Engineer: The target is ribosomal RNA small subunit methyltransferase A from Rickettsia felis.

Target sequence: MLPSIAKHAASHQINPLKKHGQNFIFDSSLCDKIVRASNLAENSRVLEIGPGTGGLTRSILQKNPASLTVIETDERCIPLLNEIKEYYPNLNIIKQDALKINLTDLGYDKVTIISNLPYHIGTELVIRWLKEARLITNMTLMLQKEVVERICAMPSTKAYGRLSVICQLITKVEKCFDVAPTAFYPPPKVYSAIVKLIPLENPPSIALINKVEQITKLAFAGRRKMIKSSLKNLVPNIH

Starting minibinder: MTILEKIDQLAIDFIKLGMPLRLLRKLLKFGNNPNATKEEQKAIIKEMRKKVKEERKRQRRRQ

In silico complex, binder last:
Amino acid sequence: MLPSIAKHAASHQINPLKKHGQNFIFDSSLCDKIVRASNLAENSRVLEIGPGTGGLTRSILQKNPASLTVIETDERCIPLLNEIKEYYPNLNIIKQDALKINLTDLGYDKVTIISNLPYHIGTELVIRWLKEARLITNMTLMLQKEVVERICAMPSTKAYGRLSVICQLITKVEKCFDVAPTAFYPPPKVYSAIVKLIPLENPPSIALINKVEQITKLAFAGRRKMIKSSLKNLVPNIH
Amino acid sequence: MTILEKIDQLAIDFIKLGMPLRLLRKLLKFGNNPNATKEEQKAIIKEMRKKVKEERKRQRRRQ
Repeated sequence: MLPSIAKHAASHQINPLKKHGQNFIFDSSLCDKIVRASNLAENSRVLEIGPGTGGLTRSILQKNPASLTVIETDERCIPLLNEIKEYYPNLNIIKQDALKINLTDLGYDKVTIISNLPYHIGTELVIRWLKEARLITNMTLMLQKEVVERICAMPSTKAYGRLSVICQLITKVEKCFDVAPTAFYPPPKVYSAIVKLIPLENPPSIALINKVEQITKLAFAGRRKMIKSSLKNLVPNIH
Repeated sequence: MTILEKIDQLAIDFIKLGMPLRLLRKLLKFGNNPNATKEEQKAIIKEMRKKVKEERKRQRRRQ
């Protein structure tokens, strides 16, 4: 029988490190709530980034997915995750930087993503995954509340920006619920939130998404510079 | 401006005006369609420019 999430972390002497941006979830009820929000389908293949002490990991595995793959950089967590794997043989553990792995490299035809994302790389991961949206059934992600507000923002709000356009062009987005700082060890300074992103039918190509990234960068820069006649080929010098 | 540059500028205008993202998706997909004729591209550009002009007019009336 697995001990509580907190007891298990303590038995492995795992304390959060600032350099990893770690905020651990020890509340199993919160982890269960996140998985319920995902509407995880039977026999799904699931990906989790940064399982840490395995709280969300356990709640995913209790739904009996076809498999759960976790990507973890903190080597201290690997022995803890291997103990969880003893109870759940369908857990696969990859010690790697999530930014170095594409979904294509993992061999999915379809994957469900459920993660408490490391906040310092979370938006970069989301944008990368949107480029592989054809492989994604849906994503249920915990991010800083401000980031979730930007993902979900409508044009009439101050939060509307580049991230709003990119996410909403490719996915249907839904803010599910807020998470107070007290849910984490250590508590972060800001609220978090759960957002669900469901790829739209026939998601855009990578080339089109790269074009959208360029266009949104220009649109939210707030400037158009006049291009003088001496620039014959009209190659814009827009920053 | 080339046809692709016109499409890019329209896309920027769509975003700045808060226009429906379905129209943006349509504009960008058509602009990257290798099988579209020049006449087809000009027609969609004309249509989308009209939508931008109409939306700018609507936003001015709300002032």

Analyst: Every structure here is a computed model of binder and target, so every outcome is a prediction rather than a measurement.

Engineer: How does I15V/K16R/R49K compare with the starting binder?

Analyst: It scores far above it and becomes the parent for subsequent mutations. On binder helix 1, the smaller Val15 keeps target Ala219 and Phe220 but loses Val165, while Arg16 adds hydrogen bonds to the backbone of Leu218 and Ala219. Position 49, on helix 3, has no steady contact either way. The binder also shifts, and no single mutation can take the credit.

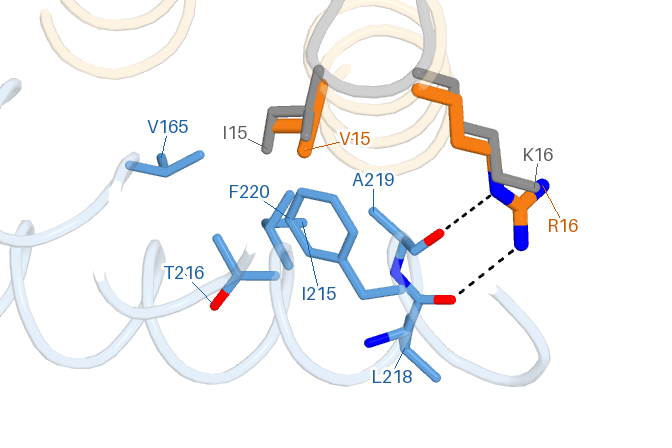
I15V/K16R near target Val165, Leu218, Ala219 and Phe220, with old side chains gray, new ones orange and target residues blue. Only one of the repeated predictions is pictured each time, with dashes for its possible hydrogen bonds; the text counts only contacts that most of the models share.

Engineer: What about K29E, on helix 2?

Analyst: It is predicted to stabilize the complex and is carried forward. Lys29 only grazes target Leu208, whereas Glu29 rests against it. No salt bridge appears, so the contacts don't explain why reversing the charge helps.

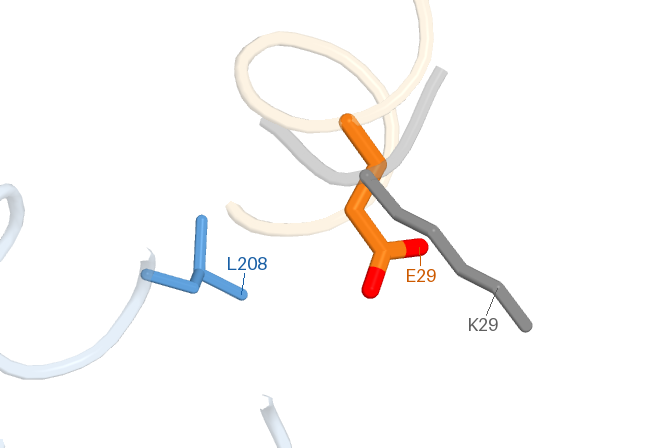
K29E beside target Leu208.

Engineer: And V15I/R16K/E39K?

Analyst: This candidate scores below the parent and is dropped. Ile15 adds contact with target Thr216, but Lys16 lacks arginine's hydrogen bonds to the target backbone, and binder Arg25 leaves target Leu208. Position 39, on helix 3, makes no lasting contact. The lost hydrogen bonds are a plausible cause, though they aren't isolated.

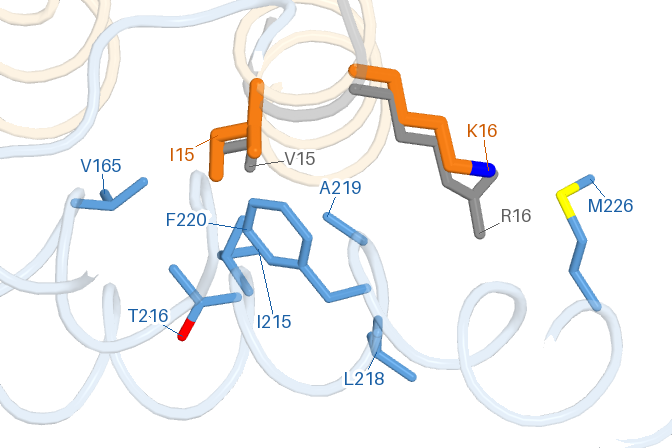
V15I/R16K near target Thr216, Leu218, Ala219 and Phe220.

Engineer: What does A11G do on helix 1?

Analyst: It scores about level with the parent, which stays. Without alanine's methyl group, position 11 hardly reaches target Ile215. Binder Met1 and Gln9 pick up contacts near the target's C-terminal end, which may compensate.

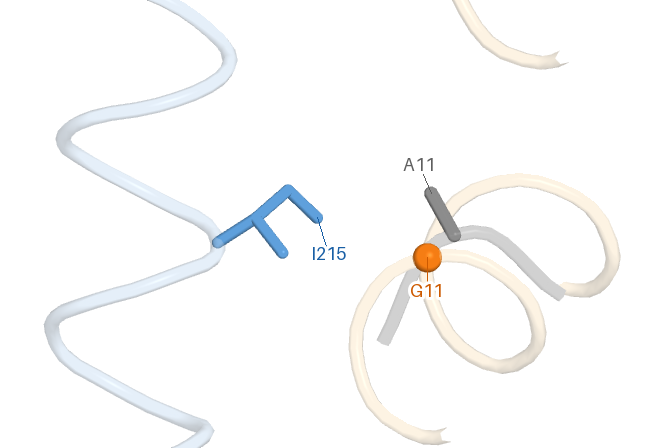
A11G beside target Ile215.

Engineer: How does R16K/L21V/R25T fare?

Analyst: It is predicted to destabilize the complex greatly. Lys16 hydrogen-bonds to the backbone of target Ser229 instead of Leu218 and Ala219. On helix 2, the shorter Val21 keeps target Leu169 but loses Val165 and Gln168. Thr25 gives up arginine's hydrogen bond to the backbone of target Asn202 and its close fit against Pro204 and Leu208. Longer side chains probably matter for reach, but the blame can't be divided.

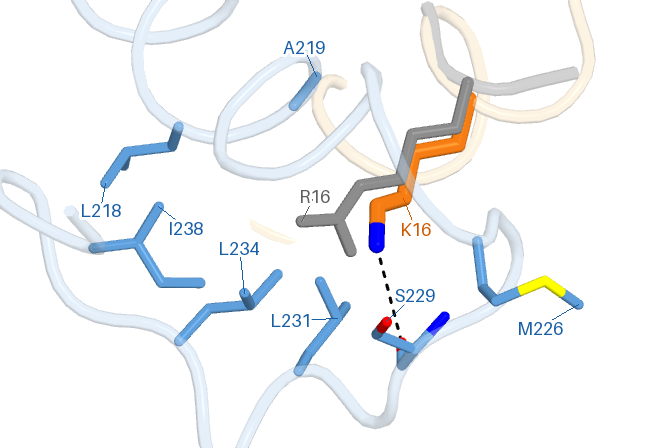
R16K near target Leu218, Ala219, Ser229 and Leu231.

Engineer: What about K38E, on helix 3?

Analyst: The prediction is essentially unchanged, so Lys38 stays. Neither side chain steadily touches the target. Elsewhere, binder Arg16 approaches the similarly charged target Arg224, at no evident net cost.

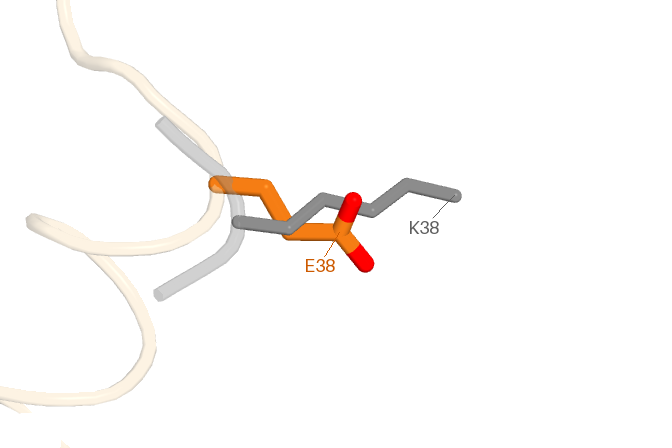
K38E, with no target residue close enough to draw.

Engineer: And E29F?

Analyst: It scores far below the parent. Phe29 keeps target Leu208 and adds Pro204, but binder Arg16 loses its hydrogen bond to target Ala219, and binder Leu21 leaves target Val165. The bulky ring may gain local contact by disturbing the wider fit.

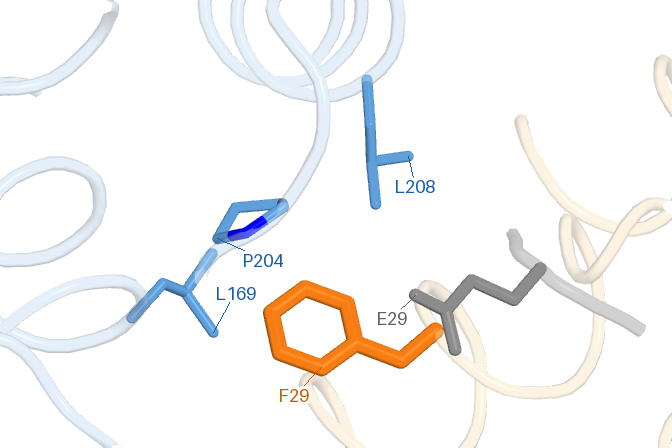
E29F near target Leu169, Pro204 and Leu208.

Engineer: What happens with L24W on helix 2?

Analyst: That mutation is predicted to destabilize the complex severely. Leu24 merely brushes target Val165, while Trp24 presses against Val165, Val212 and Ile215. Meanwhile binder Val15, Leu21 and Arg25 lose target Ala219, Leu169 and Leu208, respectively. The large indole seems to act as a wedge, even though its surroundings are hydrophobic.

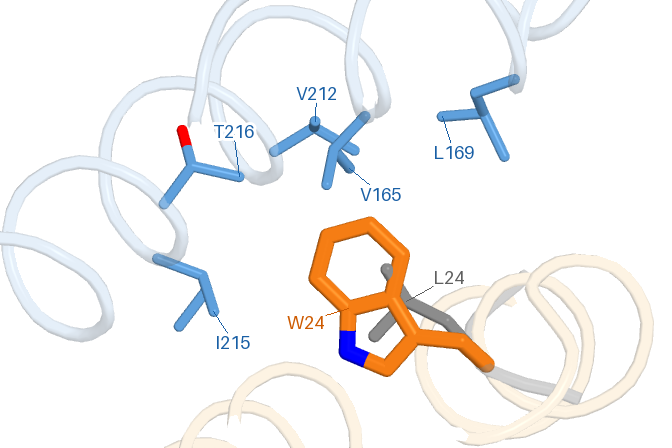
L24W near target Val165, Val212 and Ile215.

Engineer: How about I12A on helix 1?

Analyst: It scores below the parent. Ala12 still meets target Leu218 and Ala219 but no longer reaches Ile215, probably leaving that hydrophobic surface less well covered.

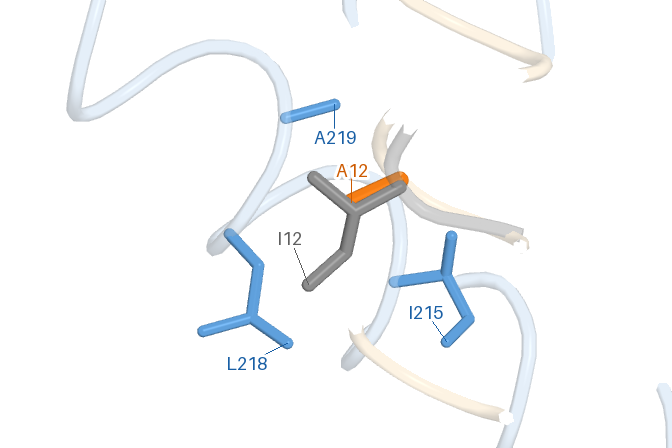
I12A near target Ile215, Leu218 and Ala219.

Engineer: What comes of D8W/I12Y/L28I?

Analyst: The candidate scores far below the parent. On helix 1, Trp8 replaces a salt bridge to target Lys211 with nonpolar contact. Tyr12 leaves target Ile215, reaching Lys225 and Met226 and hydrogen-bonding to the backbone of Arg223. On helix 2, Ile28 trades target Leu208 and Lys211 for Pro204. The binder shifts, and its Ala11, Arg16 and Leu21 all lose contacts, which the new ones apparently cannot replace.

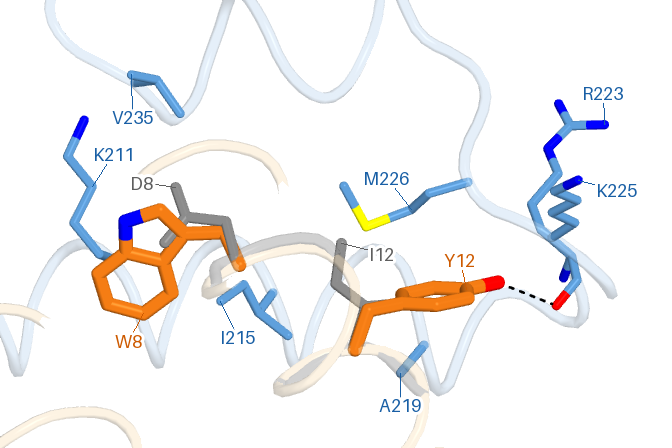
D8W/I12Y near target Lys211, Ile215, Arg223 and Met226, with the old binder laid onto the new pose.

Engineer: And L4E/V15I/E54K?

Analyst: It roughly ties with the parent and isn't kept. On helix 1, Glu4 forms a salt bridge with target Lys211, where leucine had no steady partner. Ile15 again adds target Thr216, and binder Arg25 again loses target Leu208. Position 54, on helix 3, stays out of the interface. Gains and losses may cancel, but Ile15 is evidently tolerable in this combination, which retains Arg16.

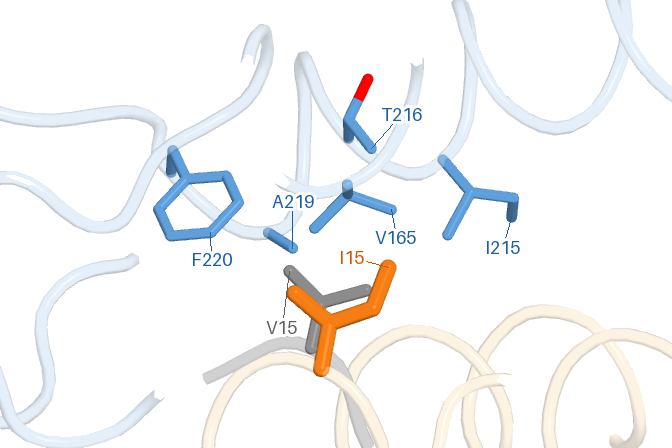
V15I near target Thr216, Ala219 and Phe220.

Engineer: What does I12L give?

Analyst: Predicted stability is about the same, and Ile12 stays. Leucine preserves contact with target Ile215, Leu218 and Ala219 and adds Asn237, as suits a similarly sized aliphatic side chain. Binder Arg16 loses its hydrogen bonds to the target backbone, perhaps offset by new ones from binder Gln9.

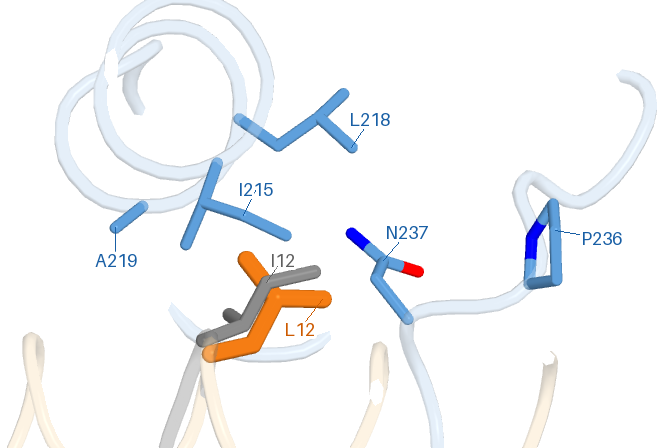
I12L near target Ile215, Leu218, Ala219 and Asn237.

Engineer: How does A11M do?

Analyst: It scores on a par with the parent and isn't adopted. Met11 keeps target Ile215 and extends to Lys211, while binder Arg25 and Glu29 lose target Leu208. Taken with glycine, this suggests that position 11 accepts a range of sizes.

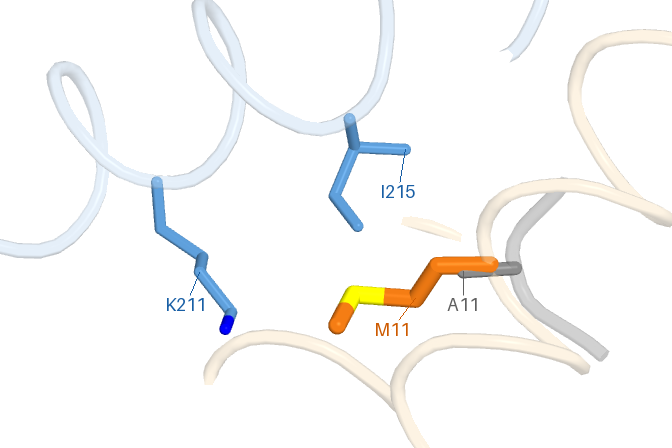
A11M near target Lys211 and Ile215.

Engineer: What about D8W alone?

Analyst: There is no clear predicted change, so Asp8 stays. Trp8 forfeits the salt bridge but lies across target Lys211, Gln214, Ile215 and Pro236, possibly also making up for contacts lost by binder Ile12, Arg25 and Leu28. The earlier triple's drop therefore seems to require I12Y, I28 in place of leucine, or an interplay among its mutations.

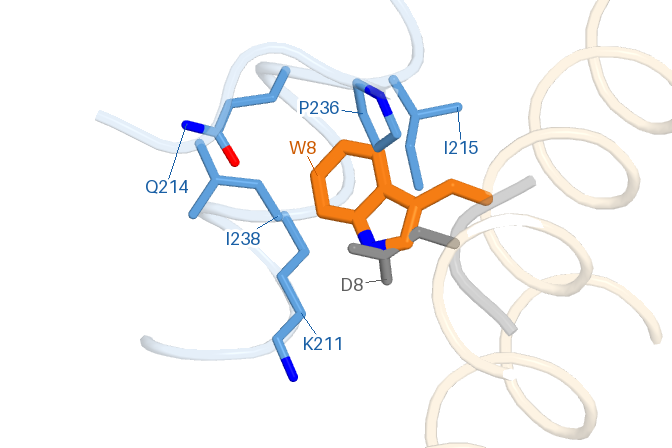
D8W near target Lys211, Gln214, Ile215 and Pro236.

Engineer: And I12H?

Analyst: Histidine is predicted to destabilize the complex. It keeps target Leu218 and Ala219 and gains Leu234 and Ile238 but, like alanine, loses Ile215. Binder Arg16 also loses its hydrogen bond to target Leu218. A polar ring probably suits this patch less than a branched aliphatic chain does.

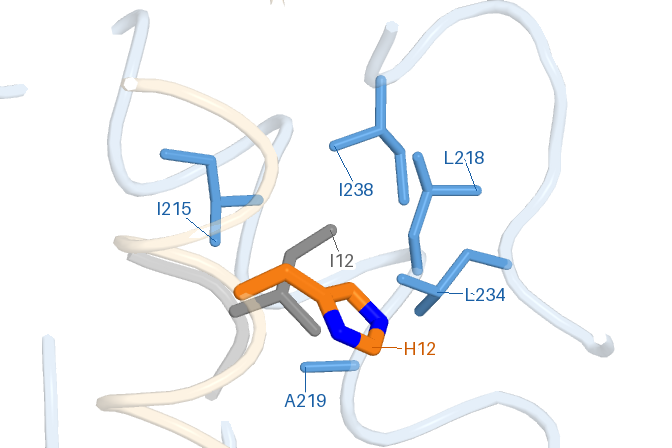
I12H near target Ile215, Leu218, Ala219, Leu234 and Ile238.

Engineer: What does N32V do on helix 2?

Analyst: It scores above the parent and is kept. Asn32 has no steady contact, whereas Val32 nestles against target Ala207, Leu208 and Lys211. Binder Asp8 and Leu28 also gain contact with target Lys211 and Ile215, respectively. A compact hydrophobic side chain appears to extend the interface without displacing its neighbors.

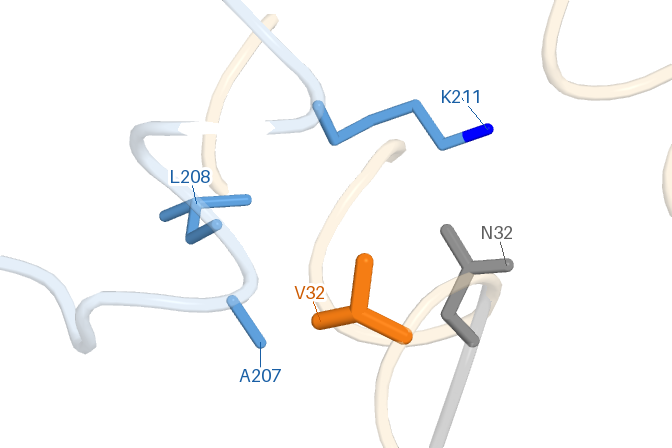
N32V near target Ala207, Leu208 and Lys211, with the old binder laid onto the new pose.

Engineer: Which candidate ranks highest overall?

Analyst: The one carrying I15V/K16R/K29E/N32V/R49K. It scores far above the start, and its interface is predicted with confidence.

Final sequence: MTILEKIDQLAIDFVRLGMPLRLLRKLLEFGVNPNATKEEQKAIIKEMKKKVKEERKRQRRRQ

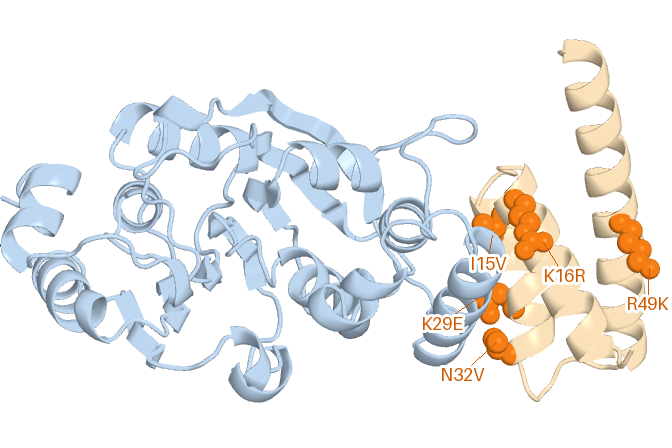
The final complex, with the target pale blue, the binder pale orange and side chains that differ from the start as orange spheres.

Engineer: So what does this target want from a binder?

Analyst: The predictions favor two helices presenting moderately sized aliphatic side chains. On binder helix 1, that means isoleucine or leucine at 12 against target Ile215, Leu218 and Ala219, with Val15 against target Ala219 and Phe220. On helix 2, Leu21 covers target Val165, Gln168 and Leu169, while Leu28 and Val32 meet target Leu208 and Lys211.

They also favor binder Glu29 over lysine or phenylalanine, and arginines at 16 and 25 that hydrogen-bond to the target backbone. The evidence for positions 15, 16, 21, 25 and 28 comes only from combined mutations. Binder positions 8 and 11 are more permissive.

The predictions argue against alanine or histidine at 12, shortening 16, 21 and 25 together, and bulky aromatics at 24 or 29, where new local contacts come with losses elsewhere.